# Fitting a minibinder to formylmethanofuran dehydrogenase

The target is formylmethanofuran dehydrogenase from Methanomicrobiales, possibly just one domain of it: MTGKENTQGESDRDAIRDLLLQKAKAFHGEVCAGIILGTRMTIIGMRELGMDPQQRNRNLMVYVEIDRCIADAIQAITGCSLGHRTLKYLPYGKSAATYIDLASGNAVRVNVLEKKRTDKTGPEAMKEANKLLLDAPEPDIFQVRRVQVTIPDSDMPGMPKNRTRCSRCNEMIVDDKQVRTGDTVLCGNCAHGSYYSER

The starting design is an 80-residue minibinder: SNRNKMSASRIFVGRRESDDGTLFVLVLARVGGELWIFAFQFDSSEDPEDVIEDILEHVEEYLDEDSLERLREKLEALLG

This is the structural model for those sequences.
Amino acid sequence: MTGKENTQGESDRDAIRDLLLQKAKAFHGEVCAGIILGTRMTIIGMRELGMDPQQRNRNLMVYVEIDRCIADAIQAITGCSLGHRTLKYLPYGKSAATYIDLASGNAVRVNVLEKKRTDKTGPEAMKEANKLLLDAPEPDIFQVRRVQVTIPDSDMPGMPKNRTRCSRCNEMIVDDKQVRTGDTVLCGNCAHGSYYSER
Amino acid sequence: SNRNKMSASRIFVGRRESDDGTLFVLVLARVGGELWIFAFQFDSSEDPEDVIEDILEHVEEYLDEDSLERLREKLEALLG
């Protein structure tokens, strides 16, 4: 078999990638750079864990470091989600995600290389040219590193680990999200100030 | 050497044509830990040499001479 005869594996991988991209598109509503990048990141991360991205893997957990299109691609492809507690958002603003096999503890972080904006490209040209990100070699776009992640018990999927009550507002708090100061137990809203105010 | 120009460790070029006769060209340049993205739009009937020179003229303020030469070679293979 020559190198040309080995292109069937590449064609099969392109078909799988395109299928997963359509799955992400269907969830997100459109194809943008973040959907393309998130699809490719997820294929890489799951491959490095020995997981099939076309199958739901019940041992997969993902930390995503940005709440943009990348996160939607991850959710659509993996089935990981906020409510299942298998997709966790960390507010770092970085185009990165760490894919974790809960059974083995193996973890792989994939990040998009830090992007520098082109100053002279219009949004329409950028949108169309971004589709070419599907074809760019992985080392040109991504850094891939095997990492260790210590997962707090309060982050683990499953039933809430504990329950406590805010001393000020009396609302229930699960999964160790309370703030303790001496004997006082508060929710985050009461301890740090809320993102909303009473009208 | 120009202090403001950088060496690209990896360069990728790609092309895509739309049904309406528009040619899109993508240039990716890995510069240190950063990814520089340049996207271009041309009429697909434009002479490839003119397209290449336009792209190089835009990119030359960012990349050093060695990187520009590598970019030219990739563009010639892509468009020529």

The site spans target residues 113 to 143. A strand, Glu114 to Lys116, leads through a loop into a helix displaying Ala125, Met126, Ala129, Leu132 and Leu133, followed by a patch around Pro137, Pro139 and Asp140. The binder meets this surface with three strands and a helix. Throughout, residues numbered above 100 belong to the target and all others to the binder.

All structures and binding effects here are inferred by computation, not observed in experiments. At each step, a script mutates the best design so far, the incumbent, and the variant is compared with it.

## Strand 1 and the rim of the interface

What does Phe12→Asn/Ala39→Arg/Glu61→Asn do to the starting design?

Prediction: The variant is inferior by the score, and the model cannot place it reliably. In the incumbent, Phe12 on strand 1 rests against Asp135, Ala136 and Pro137. Ala39 on strand 3 sits against Thr121 and Met126, while Glu61 on the helix only grazes Lys120. Losing an aromatic ring or crowding the alanine's space with arginine could each be costly, but this step cannot separate them.

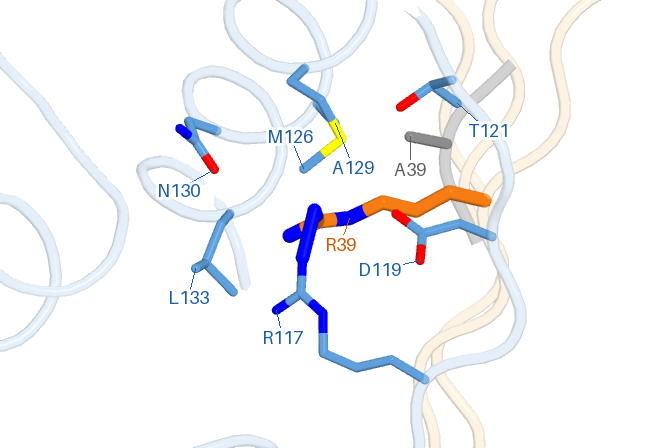
Ala39→Arg near target Thr121, Met126 and Ala129, with the old side chain in gray, the new one in orange and target residues in blue. These views use one predicted model apiece and draw its polar contacts as dashes; the description keeps to bonds found in a majority of the models.

What about Glu61→Asn alone?

Prediction: Predicted affinity is essentially unchanged, and the starting design stays. The faint contact with Lys120 disappears, as does Ile37's contact with Met126. Position 61 seems to contribute little, which points to the other two mutations as the likelier trouble in the previous step.

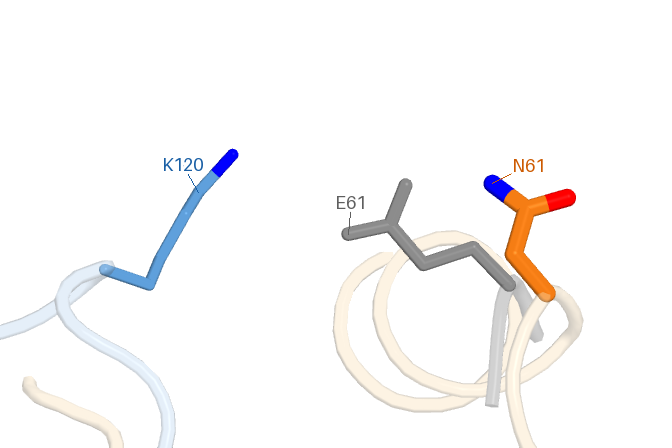
Glu61→Asn beside target Lys120.

How does Phe12→Trp compare?

Prediction: Predicted affinity increases, and this variant becomes the incumbent. Tryptophan keeps the contacts with Asp135, Ala136 and Pro137 and also reaches Leu132. Nearby, Leu26 gains a contact with Leu133. The larger ring probably helps by covering more nonpolar surface at the end of the target's helix.

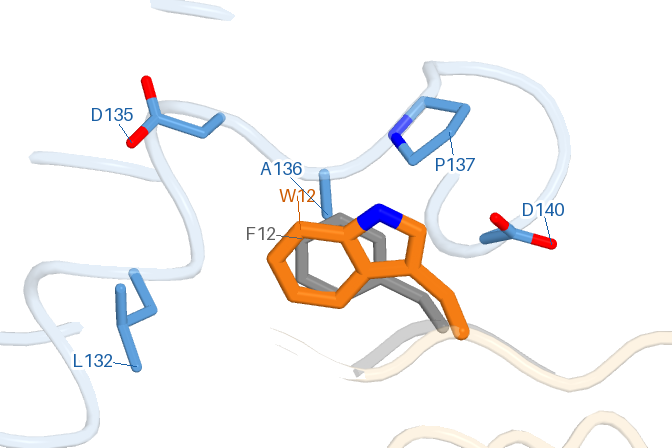
Phe12→Trp with target Leu132, Asp135, Ala136 and Pro137.

With Trp12 in place, what comes of Arg16→Leu/Gly33→Asn/Gln41→Glu?

Prediction: The variant is about level by the score and is not kept. On strand 1, Leu16 retains arginine's contact with Leu132 but loses Lys131. In the loop before strand 3, Asn33 brushes Leu113, Glu114 and Gln143, where glycine brushed only Glu114. Glu41 settles against Ala125, which glutamine only skimmed, and His58 leaves Lys120. A tie can conceal gains and losses that cancel.

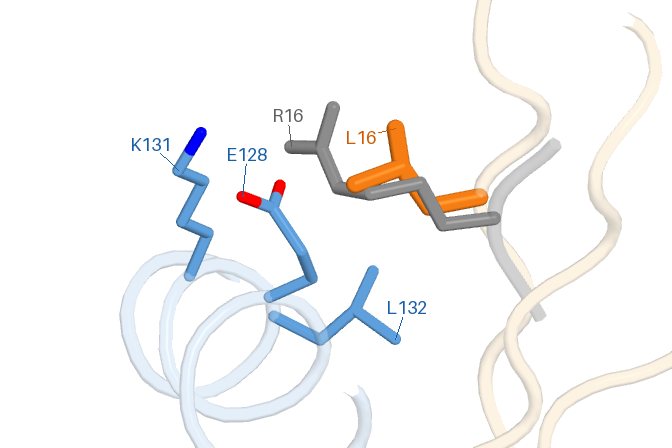
Arg16→Leu near target Glu128, Lys131 and Leu132.

And Gly33→Asn by itself?

Prediction: This design is more likely to bind, by the model, so Asn33 joins Trp12 in the incumbent. The asparagine makes only light contact with Leu113 and Glu114, too little to explain the gain. An effect on the loop's shape is one possibility. The result also suggests that Arg16→Leu and Gln41→Glu, taken together, offset this benefit in the previous step.

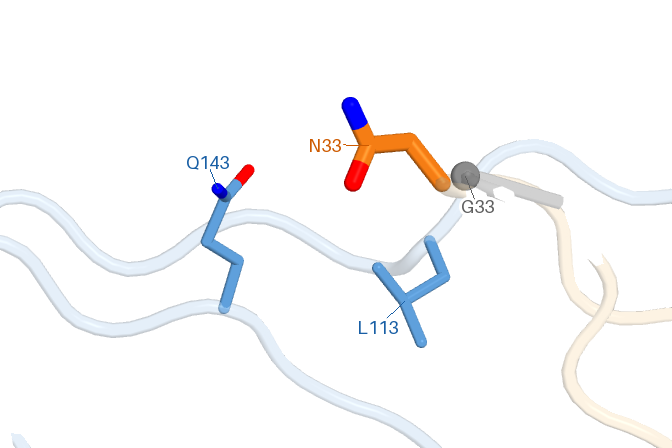
Gly33→Asn near target Leu113 and Gln143.

## The central face and the strand pairing

What follows from Leu26→Phe/Asn33→Leu/His58→Asp?

Prediction: Predicted affinity decreases sharply, and no dependable binding pose emerges. In the incumbent, Leu26 on strand 2 nestles against Ala129, Leu132 and Leu133, Asn33 lies at the rim, and His58 hydrogen-bonds to Thr118 and touches Lys120. A rigid phenyl ring may fit poorly in the leucine's place, but the other two mutations could equally be responsible.

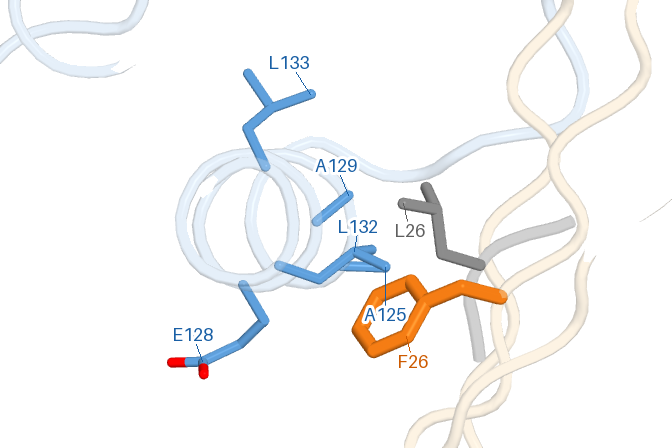
Leu26→Phe facing target Ala129, Leu132 and Leu133.

How does Arg16→Ser/Ala39→Ser/Phe40→Leu fare?

Prediction: It is far inferior by the score. Arg16 pairs with Glu128 in the incumbent and lies along Lys131 and Leu132, whereas the short serine only skims Leu132. Ser39 trades alanine's snug contact with Met126 for glancing ones, many along the loop from Arg117 to Thr121. Leu40 grazes Thr121, where phenylalanine had no consistent partner. The lost salt bridge and a hydroxyl in a nonpolar spot are both plausible costs.

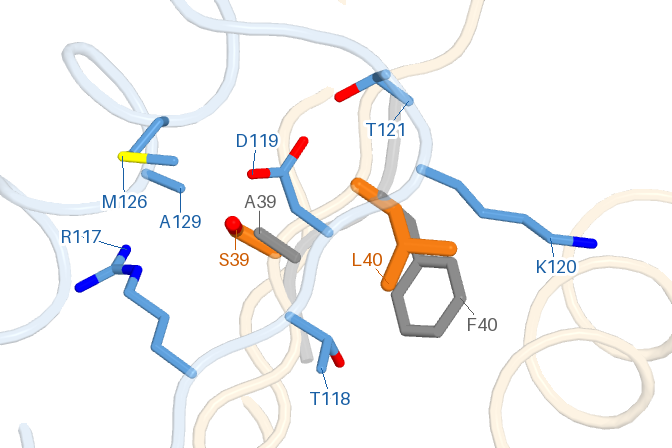
Ala39→Ser/Phe40→Leu with target residues Arg117 to Thr121, Met126 and Ala129.

What is the effect of Trp12→Phe/Leu28→Ile/Glu34→Ile?

Prediction: The variant is much less likely to bind, by the model. Returning to Phe12 gives up the contact with Leu132. On strand 2, Ile28 only brushes Leu133, which leucine sat firmly against, and Leu26 loses Leu133 too. Ile34 touches Glu114 and Lys116 and removes a like-charge pairing with Glu114, while Asn33 gains a backbone hydrogen bond. These gains seem unable to make up for thinner coverage of the helix's leucines.

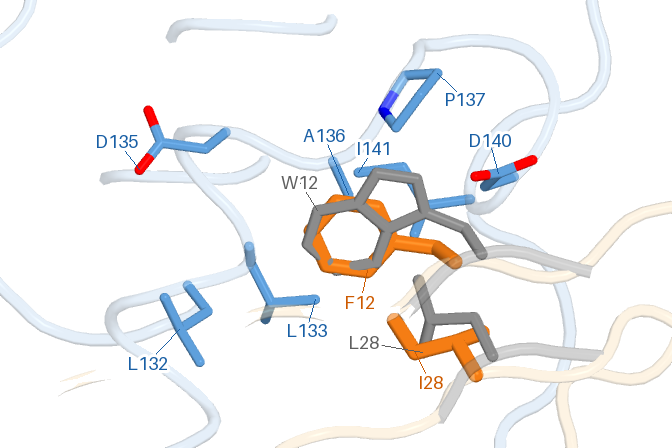
Trp12→Phe/Leu28→Ile with target Leu132, Leu133, Pro137 and Ile141.

Where does Glu34→Leu/Gln41→Arg/Tyr62→Trp leave the design?

Prediction: Predicted affinity holds about steady, so the incumbent remains. Leu34 touches Glu114 without glutamate's like charge, and Asn33 again gains a backbone hydrogen bond there. Arg41 loosens the contact with Ala125, and Trp62 on the helix rests on Thr118 just as tyrosine did. Removing an apparent repulsion brings no net benefit in this combination.

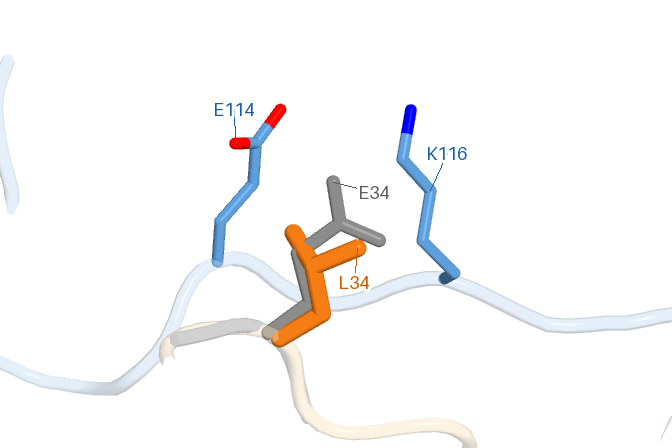
Glu34→Leu beside target Glu114 and Lys116.

What happens with Phe24→Tyr/Leu35→Ala/Ile37→Glu?

Prediction: Predicted affinity increases substantially, and all three mutations enter the incumbent. On strand 2, Tyr24 keeps the ring against Ala125 and Glu128 and adds a hydrogen bond to Glu124. On strand 3, Ala35 gives up Ile141 but retains Leu113 and the backbone hydrogen bonds to Glu114 and Lys116 that pair the two proteins' strands. Glu37 forms a salt bridge with Lys115 and keeps the backbone bond to Lys116, though isoleucine's contacts with Arg117 and Thr118 go.

Elsewhere, Asn33 bonds to the Glu114 backbone, Glu34 reaches Lys116 and Ala39 reaches Ala125, while Leu26 and Leu28 both leave Leu133. An acid suits this lysine-rich strand, and a smaller residue at 35 may let the strands settle together, but no single mutation can be credited.

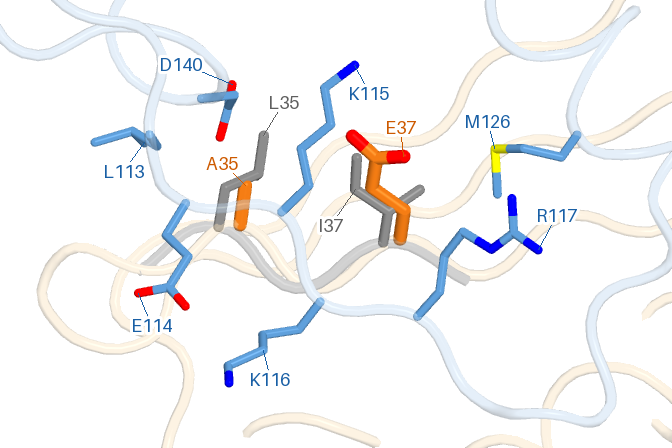
Leu35→Ala/Ile37→Glu along target Leu113, Glu114, Lys115 and Lys116.

## The Asp140 patch and other polar contacts

How does the new incumbent respond to Arg10→Glu/Trp12→Lys/Arg30→Tyr?

Prediction: The variant is far less likely to bind, by the model, which finds no convincing pose for it. Three neighboring contacts are altered at once: Arg10's salt bridge with Asp140, Trp12's cover over Leu132 and Pro137, and Arg30's hydrogen bond to the Pro139 backbone. Glu10 would also put a negative charge next to Asp140. Any of these could contribute.

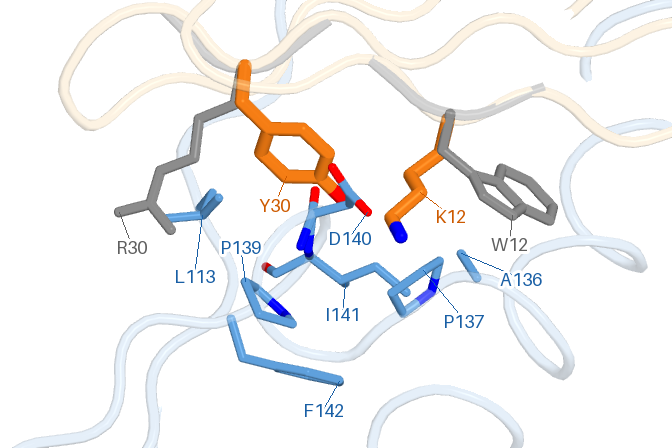
Trp12→Lys/Arg30→Tyr, laid onto the incumbent's pose, near target Leu113, Pro137, Pro139 and Asp140.

What does Asn33→Asp do in the loop?

Prediction: The two designs are comparable by the score, and Asn33 stays. Aspartate makes the same backbone hydrogen bond with Glu114, so the side-chain amide appears dispensable. Tyr24 loses its hydrogen bond to Glu124 at no evident cost.

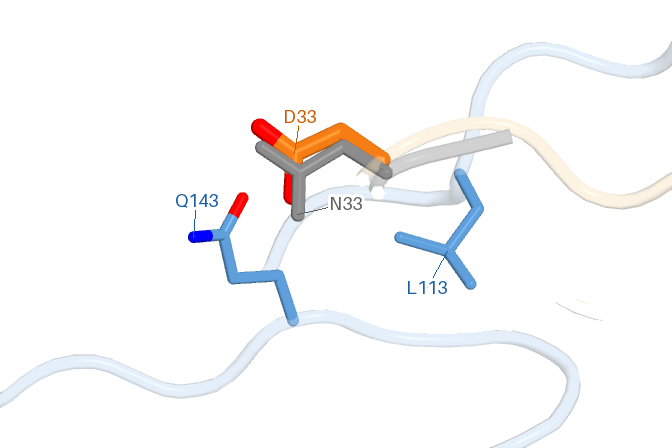
Asn33→Asp near target Leu113 and Gln143.

What does Arg10→Tyr change on strand 1?

Prediction: Predicted affinity decreases steeply. Tyrosine still touches Asp140 but loses the salt bridge and the contact with Pro139. The changes spread: Arg30 leaves Leu113, and the hydrogen bonds from Tyr24 and Asn33 vanish. New contacts with Lys115 and a Glu34–Lys116 salt bridge do not compensate. Arginine's charge and reach may help hold the whole binder in position.

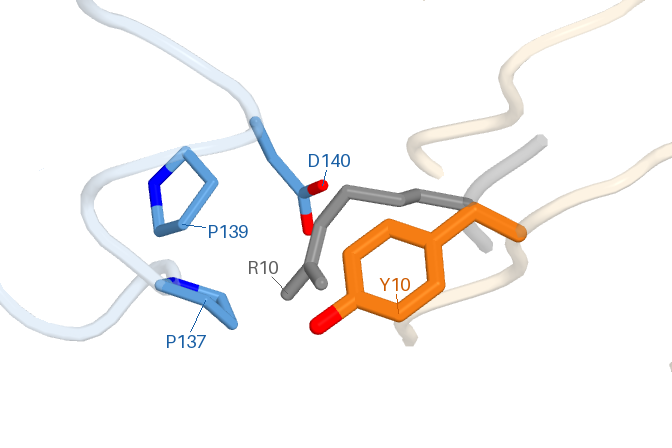
Arg10→Tyr with target Pro137, Pro139 and Asp140.

And Arg10→His?

Prediction: This variant is inferior by the score, though by less than the tyrosine one. Histidine touches Asp140 and hydrogen-bonds to it, but it is shorter than arginine, mostly neutral, and misses Pro139. Together, the two substitutions suggest that a hydrogen bond only partly replaces the salt bridge.

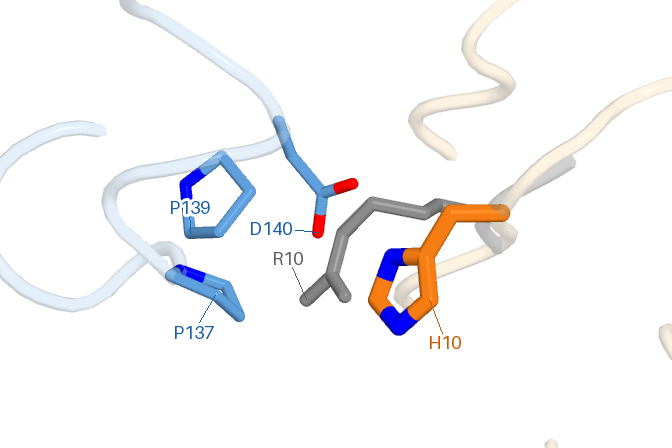
Arg10→His with target Pro137, Pro139 and Asp140.

Back on strand 2, what is the result of Leu26→Lys?

Prediction: The design is less likely to bind, by the model. Lysine keeps Ala129 and Leu132, adds Leu133 and hydrogen-bonds to Asn130, while Tyr24 loses its bond to Glu124. Despite the extra contacts at 26, taking a charged group out of water and placing it on a largely nonpolar face probably costs more than it returns.

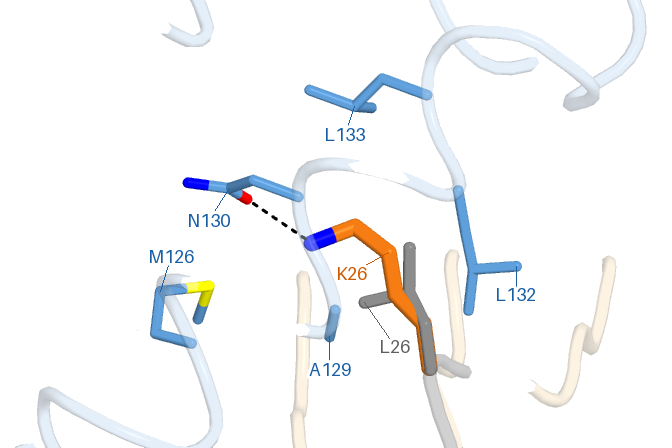
Leu26→Lys among target Ala129, Asn130, Leu132 and Leu133.

How does Glu61→Asp play out on the binder's helix?

Prediction: Predicted affinity barely moves, and the incumbent stands. Glu61 forms a salt bridge with Lys120 in this design, and the shorter aspartate makes no lasting contact. Tyr24's hydrogen bond drops out again too. As with the earlier asparagine, position 61 seems to matter little, perhaps because a pairing at the rim competes with water.

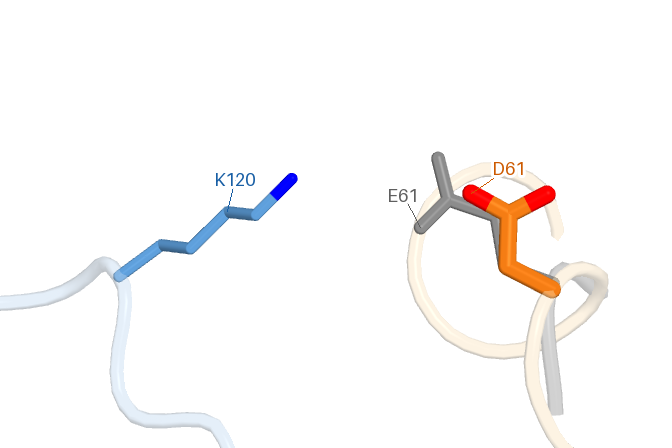
Glu61→Asp beside target Lys120.

## What this target wants from a binder

The best design overall carries Phe12→Trp/Phe24→Tyr/Gly33→Asn/Leu35→Ala/Ile37→Glu: SNRNKMSASRIWVGRRESDDGTLYVLVLARVGNEAWEFAFQFDSSEDPEDVIEDILEHVEEYLDEDSLERLREKLEALLG

It is far superior to the starting design by the score, and its interface is modelled with confidence.

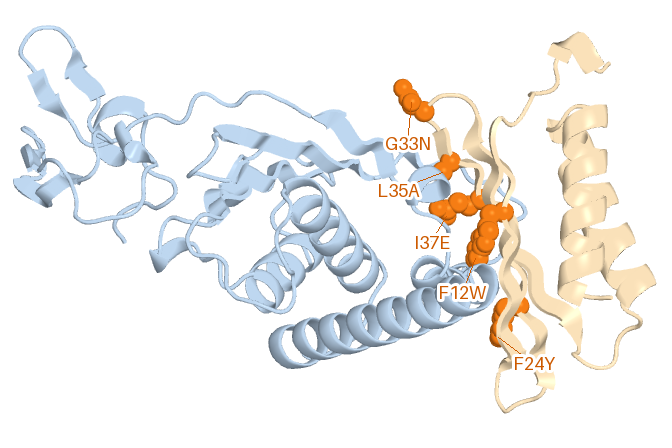
The whole final complex, with the target in pale blue, the binder in pale orange and side chains that differ from the start as orange spheres.

The predictions favor nonpolar cover for the target's helix: tryptophan at 12 across Leu132 and Pro137, and leucine at 26 against Ala129 and Leu132. Beside them, they favor arginine at 10, whose long, positive side chain pairs with Asp140. Single mutations support all three choices.

Along the target's strand, the favored design pairs its backbone with Glu114 and Lys116 through positions 33, 35 and 37. Asparagine or aspartate suits 33 better than the original glycine appears to. A small Ala35, an acidic Glu37 facing Lys115 and an aromatic Tyr24 are favored as a set, although Tyr24's hydrogen bond looks optional. Arg16, Leu28, Arg30 and Ala39 are sensible to retain, with the caveat that none was changed alone.

The predictions argue against trading Arg10 for tyrosine or histidine, putting lysine at 26, or shrinking Trp12. Larger or polar residues at 39 also warrant caution. Position 61 tolerates both replacements tried, a reminder that a salt bridge's modelled value depends on where it sits.